# Substitutions in a nanobody against a MerR family regulator

The target was a MerR family transcriptional regulator from Brevibacterium, possibly a single domain of it, and the binder was a nanobody.

Target sequence: MKIGDAAAQLGTAAHVLRHWEDEGVVVPDRTASGHRDYSTEHLSRCRIVLSCQSVGMSLAEIRAILHRGEAGRTEVIAARLSAIRAQRTSLDSAEKFLLHVRSCRHDLMTRCPECSEYAG

Starting nanobody: QVQLVESGGGLVQAGGSLRLSCAASGLTSSILVSGWFRQAPGKEREFVAAIYRSGSTYYADSVKGRFTISRDNSKNTQYLQMNSLKPEDTAVYYCAADTREIPSGDSGYAYWGQGTQVTVSS

A model of the two together, with the target as the first chain:
């Protein structure tokens, strides 16, 4: 399909898809006349890019993940996993704190050792 | 949050040139893409040009070769140089910016200026 139809199906703009091509993230086929032609597989890759961006990944990180043999791919994946694990730990701590606060009978959280431990 | 202010609009004869400016303030380091849109009376707003943080530029077919988008990071300002202007270029021009590379269609940019009028007389 043409780039305009692909952008419409993906809910994005044609200049976004041209930018992804220039950055080597998703490179469509070309027709005999030189127009961009997006296959079903290209659209599936575009949807993966959208999903990765929705969770905060940069275009450079996404490019490294999508291309087998890209230099530094293993390091990019390891760095992103490390960042995810750190965020999960912080969210786990915040959850434990809020669960305690919900049941805590103190008005001044700093006077409760359990609140102080989780807050700090 | 980002605030955008356009300037440089006005009246120009066909074949003439104008340079629009868009000054950004606020959390400008989070901007990944900036652009220009225009709206003629009775028409829908249409894409004109975009510039990415990487420096890559993209243009609507109707302005390609005549308009140039550029950026001065030291001034947090982007520019639209409009050459060989035609009466069809008459519109209100809007500066736009986004912190994502995936605006919801052409009109899905998160931040917009108030617009500047460009009128091209024959």
């Amino acid at each position: 399909m043409k780039i305009g139809d692909a952008a419409a199906q993906l809910g994005t703009a044609a200049h976004v898809l041209r930018h992804w091509e220039d950055e080597g993230v998703v490179v469509p086929d070309r027709t005999a006349s030189g127009h961009r032609d997006y296959s079903t597989e290209h659209l599936s890759r575009c949807r993966i890019v959208l999903s990765c961006q929705s969770v905060g990944m940069s275009l450079a990180e996404i490019r490294a993940i999508l291309h087998r043999g890209e230099a530094g791919r293993t390091e990019v994946i390891a760095a992103r996993l490390s960042a995810i694990r750190a965020q999960r730990t912080s969210l786990d701590s915040a959850e434990k704190f809020l669960l305690h606060v919900r049941s805590c009978r103190h008005d001044l959280m700093t006077r409760c050792p359990e609140c102080s431990e989780y807050a700090g | 949050q980002v605030q955008l202010v356009e300037s440089g609009g006005g009246l120009v004869q066909a074949g003439g040139s104008l340079r629009l400016s868009c000054a950004a303030s606020g959390l400008t380091s989070s901007i990944l893409v900036s652009g220009w849109f225009r709206q003629a009376p009775g028409k829908e707003r249409e894409f004109v040009a975009a510039i990415y943080r990487s420096g890559s530029t993209y243009y609507a077919d109707s302005v390609k070769g005549r308009f140039t988008i550029s950026r001065d990071n030291s001034k947090n300002t982007q520019y639209l140089q409009m050459n060989s202007l035609k009466p069809e270029d008459t519109a209100v021009y809007y500066c736009a910016a986004d912190t994502r590379e995936i605006p919801s269609g052409d009109s899905g940019y998160a931040y917009w200026g108030q617009g500047t009028q460009v009128t091209v007389s024959s």

Residues are numbered sequentially along each chain. All structures and binding effects here are model predictions, and experiments might show something different.

The starting nanobody sat against the target helix carrying His15, Arg18, His19 and Asp22. Its framework Phe47, CDR2 Ala50 and Tyr52, and CDR3 Tyr109 surrounded target His15, with both tyrosines donating or accepting hydrogen bonds there. In CDR2, Tyr58 lay along the helix, hydrogen bonding to target His19 and Asp22, while the backbone of Tyr59 bonded to target Arg18.

CDR3 extended the footprint: Glu101 touched target Leu59, Ile102 met target Trp20 and Gln53, Pro103 rested on target Val16, and Gly105 made a backbone hydrogen bond with target Gly11.

Each round altered the parent, meaning the best design so far.

## Round 1: Tyr52 to Arg, Pro103 to Arg, Gly105 to Val

Predicted binding was much weaker after these substitutions, and the parent was kept. The variant could not be placed reliably on the target. It had exchanged the aromatic ring beside target His15 and His19, and the proline on target Val16, for flexible, charged side chains. Valine also restricts backbone shapes open to glycine, so any of the changes could have contributed.

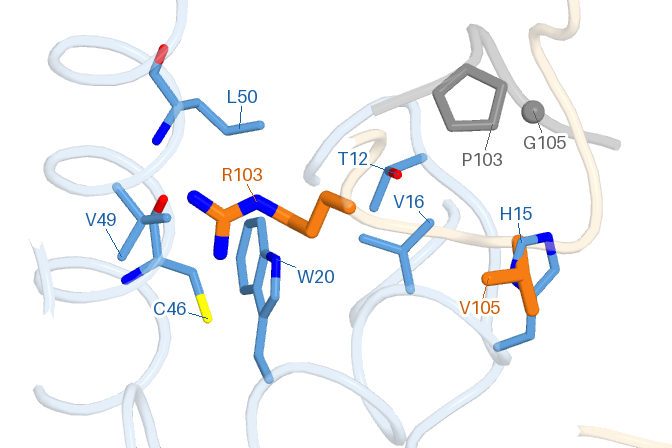
Pro103 to Arg and Gly105 to Val, laid onto the parent's pose near target Thr12, Val16 and Trp20, with old side chains gray, new ones orange and target residues blue. Each close-up shows one of several predicted models, with close polar atoms joined by dashes; the description keeps to bonds found in a majority of the models.

## Round 2: Ser34 to Ala, Thr99 to Asn, Ile102 to Leu

The modelled interaction got weaker with this set, which was dropped. Binder Ser34 in CDR1 and Thr99 in CDR3 had made no lasting target contact, whereas Ile102 had leaned on target Trp20 and Gln53. The variant's position was uncertain, leaving it open whether the leucine's different branching or an indirect effect on the loops mattered.

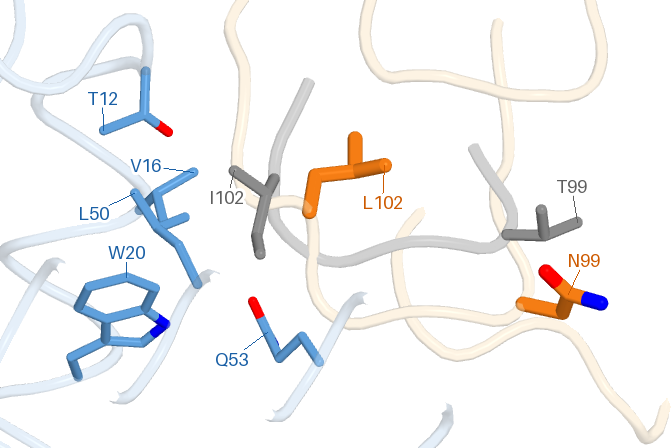
Ile102 to Leu and Thr99 to Asn, with target Val16, Trp20, Leu50 and Gln53.

## Round 3: Val33 to Ile, Ser56 to Phe, Ser104 to Arg

Together these gave weaker predicted binding and were not retained. The original residues had only grazed the target: Val33 at His15, Ser56 at His19 and Glu23, and Ser104 at Gly11. Every replacement was larger, so crowding was possible, but no dependable pose emerged to show it.

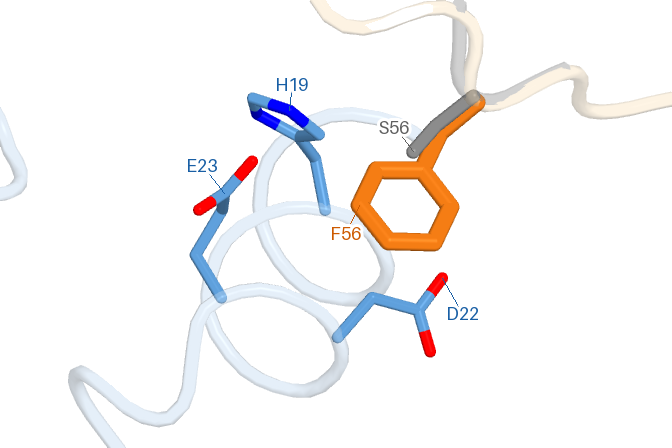
Ser56 to Phe, with target His19, Asp22 and Glu23.

## Round 4: Tyr109 to Phe

Predicted binding became stronger, and this variant became the parent. Removing the hydroxyl cost binder residue 109 its hydrogen bond to target His15, but the ring stayed against the histidine, and the backbone of binder Ser107 bonded to it instead. Binder Tyr52 stopped packing on that histidine, and the Gly105 bond to target Gly11 disappeared. The ring seemed to be the useful part of residue 109, perhaps because a backbone group could satisfy the histidine.

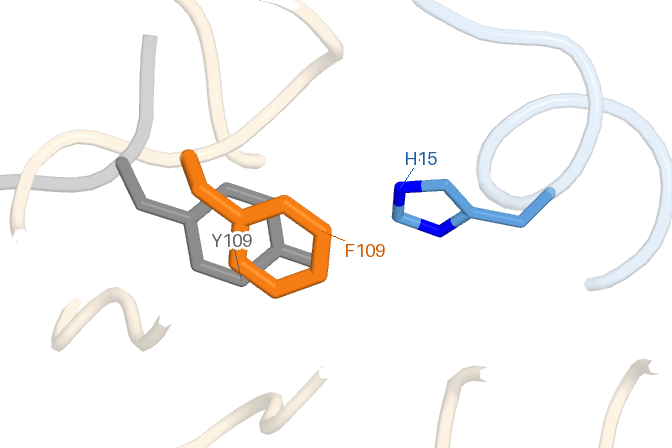
Tyr109 to Phe, beside target His15.

## Round 5: Val33 to Ala, Gly108 to Ser, Phe109 to Gln

This combination made the modelled interaction far weaker, so the parent stood. No trustworthy pose was found. Glutamine removed the ring that had covered target His15, a plausible cost. However, binder Val33 and Gly108 had also skirted that histidine, and their effects could not be separated.

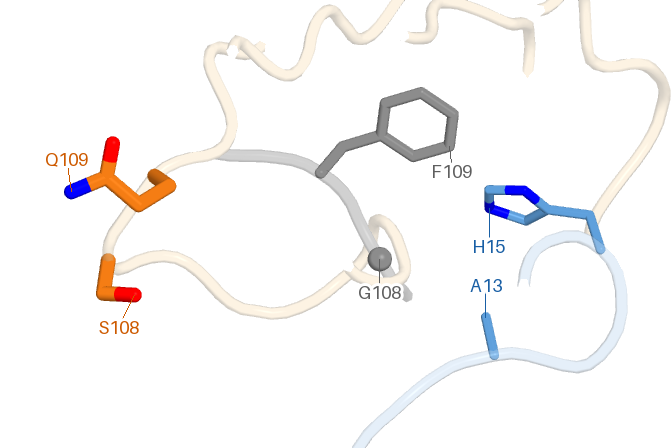
Phe109 to Gln and Gly108 to Ser, laid onto the parent's pose beside target Ala13 and His15.

## Round 6: Tyr52 to Arg, Tyr59 to Phe, Ser107 to Asn

Much weaker predicted binding followed, and the set was discarded. Binder Tyr59 and Ser107 had bonded to target Arg18 and His15 through their backbones, which new side chains could in principle preserve. Binder Tyr52 had bonded to target His15 and lain against His19. As in round 1, a variant carrying Arg52 had no clear placement, casting suspicion on that substitution without isolating it.

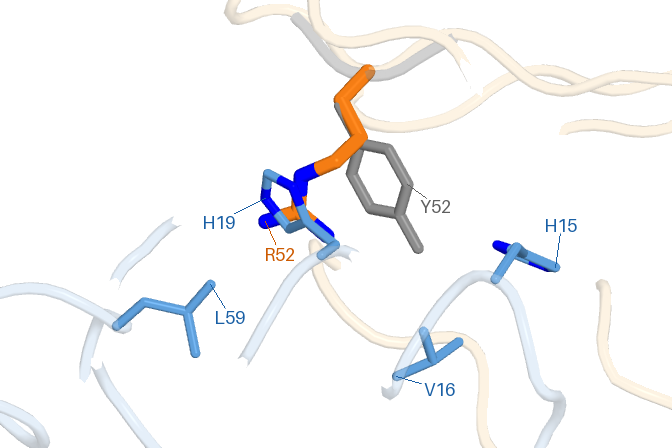
Tyr52 to Arg, laid onto the parent's pose near target His15, Val16 and His19.

## Round 7: Ser54 to Asp

The modelled interaction became far weaker, and the parent stayed. Binder Ser54, in CDR2, had sat at the edge of target His19 and Glu23. Aspartate would bring a negative charge close to that glutamate, with no positive partner added to offset it. Repulsion was a reasonable inference, though the variant's pose was too uncertain to confirm it.

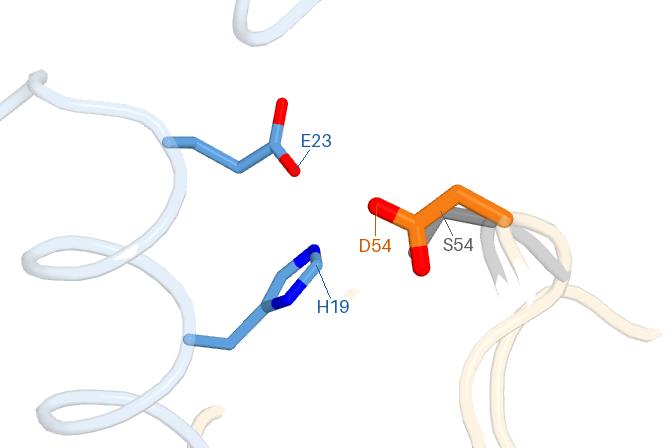
Ser54 to Asp, laid onto the parent's pose near target His19 and Glu23.

## Round 8: Leu32 to Phe, Ser54 to Asp, Ser56 to Lys

Predicted binding was much stronger, and all three substitutions passed into the new parent. In CDR1, Phe32 reached target His19, where leucine had made no consistent contact. Binder Asp54 hydrogen bonded to the same histidine, although it lay near the like charge of target Glu23. Binder Lys56 stretched across target His19 and Asp22 and formed a salt bridge with Glu23.

Elsewhere, binder Ile102 gained contact with target Val49, Leu50 and Ile62, while Tyr58 lost its bond to target His19 and Glu101 its packing on target Leu59.

The aspartate that had been costly alone thus belonged to a favorable combination. The lysine may have offset the repulsion, but no single substitution could be given the credit.

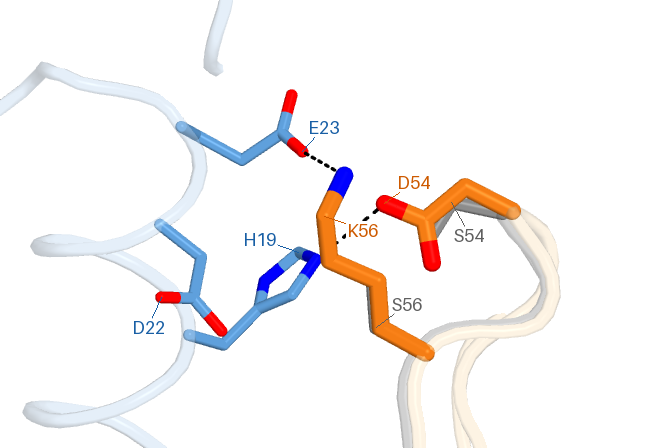
Ser56 to Lys and Ser54 to Asp, with target His19, Asp22 and Glu23.

## Round 9: Tyr52 to Asn, Asp54 to Gly, Tyr58 to Arg

These CDR2 substitutions left predicted binding far weaker and were abandoned. The complex had no convincing arrangement. The changes removed the Tyr52 and Tyr58 rings flanking target His19 and the aspartate that had bonded to it. Arg58 might have paired with target Asp22, but it would also have approached the positive target Arg18.

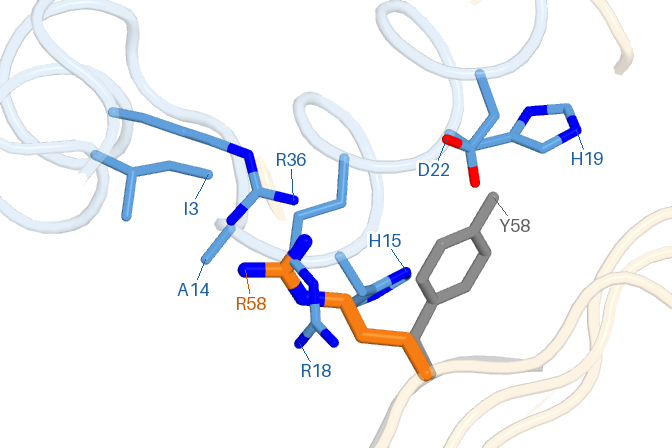
Tyr58 to Arg, laid onto the parent's pose near target His15, Arg18, His19 and Asp22.

## Round 10: Asp54 to Ser, Arg100 to Gln, Gly108 to Glu

The modelled interaction weakened sharply, leaving the parent in place. Serine gave up the carboxylate that had bonded to target His19. Binder Arg100 had only brushed target Gln53, while Gly108 had lain beside target Ala13, His15 and Val16, where glutamate might not fit. Without a reliable pose, the cause remained unresolved.

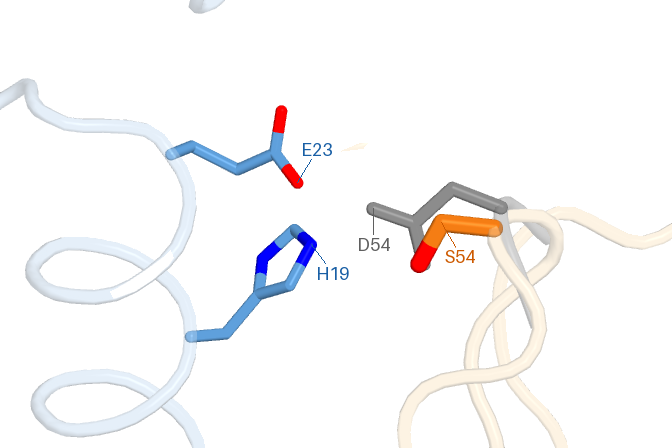
Asp54 to Ser, with target His19 and Glu23.

## Round 11: Glu101 to His

Predicted binding was far weaker with histidine, so glutamate was retained. Both binder residues rested against target Ser58, but only glutamate hydrogen bonded to the backbone of target Leu59. A carboxylate is well suited to accepting a bond from an exposed backbone NH, and losing this one probably explained the drop.

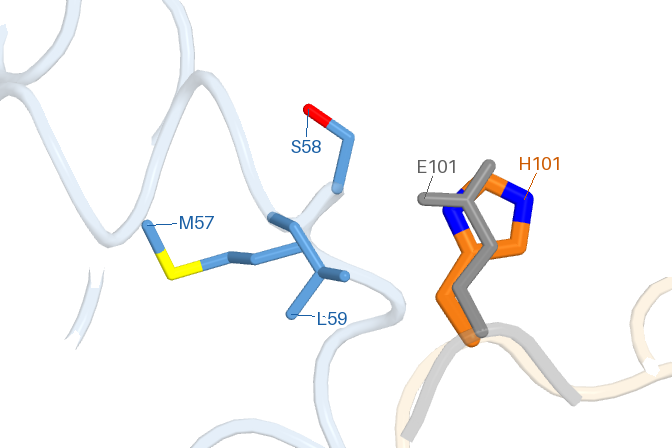
Glu101 to His, with target Met57, Ser58 and Leu59.

## Round 12: Arg100 to Gln

The modelled interaction was essentially unchanged, and the parent was kept. Binder Gln100 hydrogen bonded to target Gln53, which arginine had merely approached. Meanwhile the bond between binder Gly105 and target Gly11, present again in this parent, was lost, perhaps cancelling the gain. The result suggested that the drop in round 10 had come mainly from the other substitutions.

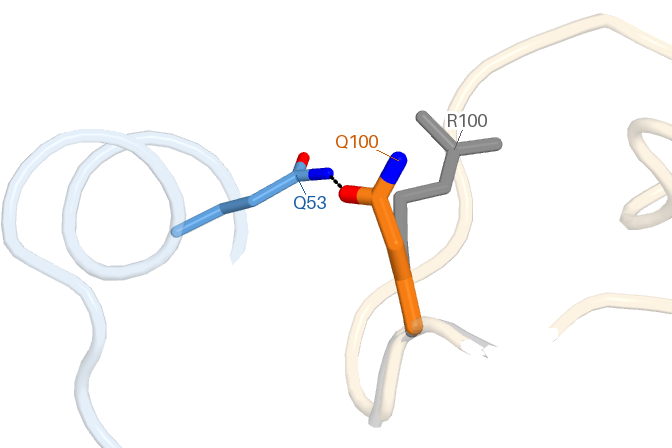
Arg100 to Gln, beside target Gln53.

## Round 13: Phe32 to Pro

Proline gave weaker predicted binding and was not adopted. It no longer reached target His19, and binder Ile102 traded contact with target Leu50 for Trp20. This supported a role for the phenylalanine ring against the histidine, although proline could also have altered the shape of CDR1.

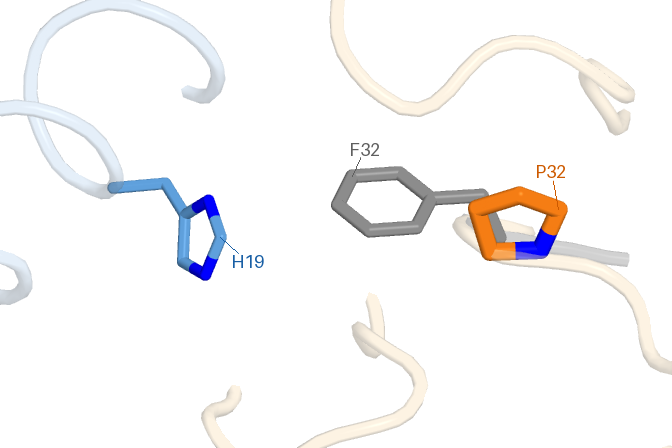
Phe32 to Pro, beside target His19.

## Round 14: Gly108 to His

Here the modelled interaction got much weaker, and glycine stayed. Binder His108 made no sustained contact with the target. Binder Tyr52 lost its bond to the backbone of target His15, and Ile102 drew away from target Val49 and Ile62, although Tyr58 gained contact with target His15. The larger residue may have reshaped CDR3, consistent with the weaker predictions for the sets containing Ser108 or Glu108.

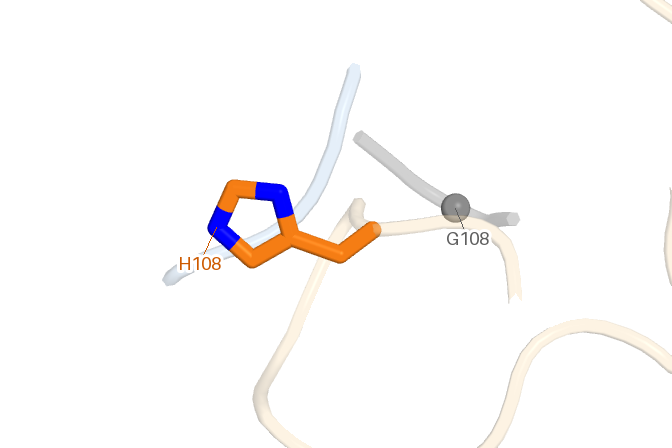
Gly108 to His, with the parent laid onto the new pose and no target residue near enough to draw.

## Round 15: Ile102 to Ser

Predicted binding stayed about the same, and the parent was not replaced. Serine kept contact with target Gln53 but lost the backbone bond to it and the hydrophobic contacts with target Val49, Leu50 and Ile62. Binder Phe32 also left target His19, and the Gly105 backbone bond vanished. Neighbors may have compensated: binder Pro103 moved against target Leu50, and the Glu101 backbone bonded to target Gln53. Isoleucine's extensive contacts had therefore overstated its importance.

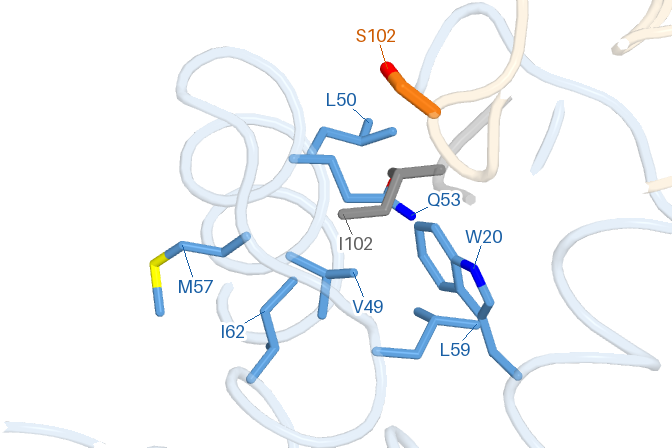
Ile102 to Ser, with target Val49, Leu50, Gln53 and Ile62.

## Round 16: Tyr58 to Phe

The modelled interaction got weaker, so tyrosine was kept. The ring still lay along target Arg18, His19 and Asp22, but the hydrogen bond to Asp22 was gone, as was the packing of binder Lys56 on target His19. Unlike the hydroxyl removed in round 4, this one had a charged partner and gained no replacement, which likely made it more valuable.

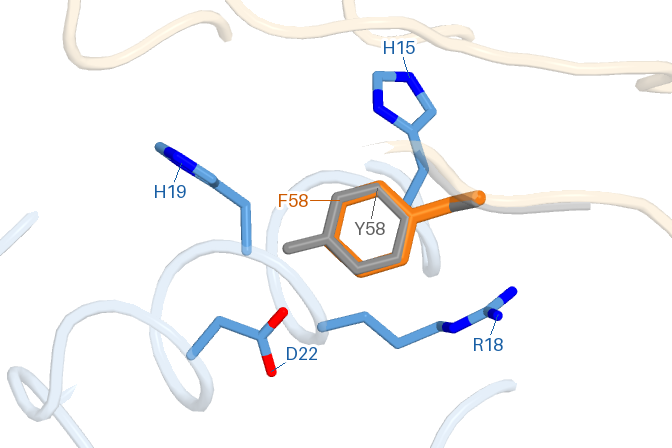
Tyr58 to Phe, with target His15, Arg18, His19 and Asp22.

## What the predictions favor against this target

The best design came from round 8 and carried Leu32 to Phe, Ser54 to Asp, Ser56 to Lys and Tyr109 to Phe. Its predicted binding was much stronger than that of the start, with moderate confidence in the modelled interface.

Final nanobody: QVQLVESGGGLVQAGGSLRLSCAASGLTSSIFVSGWFRQAPGKEREFVAAIYRDGKTYYADSVKGRFTISRDNSKNTQYLQMNSLKPEDTAVYYCAADTREIPSGDSGFAYWGQGTQVTVSS

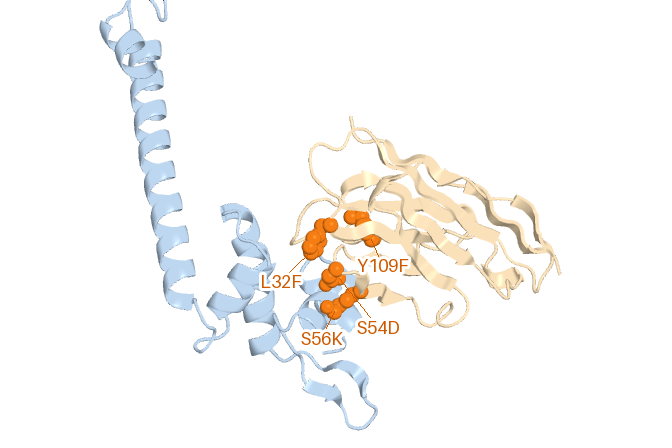
The final complex, with the target pale blue, the binder pale orange and side chains that differ from the start as orange spheres.

The predictions favored aromatic rings around the target's helical histidines: binder Phe109 on His15, Phe32 on His19, and probably Tyr52 touching both. Polar groups counted in specific places, notably the binder's Tyr58 hydroxyl at target Asp22 and its Glu101 carboxylate at the backbone of target Leu59. Near target Glu23, binder Asp54 was favored only in the company of Lys56 and Phe32.

Binder positions 100 and 102 tolerated glutamine and serine, respectively, without gain. The predictions argued against adding an uncompensated negative charge beside target Glu23, enlarging binder Gly108, or stripping away the rings and side-chain hydrogen bonds that held the target helix from His19 to Asp22.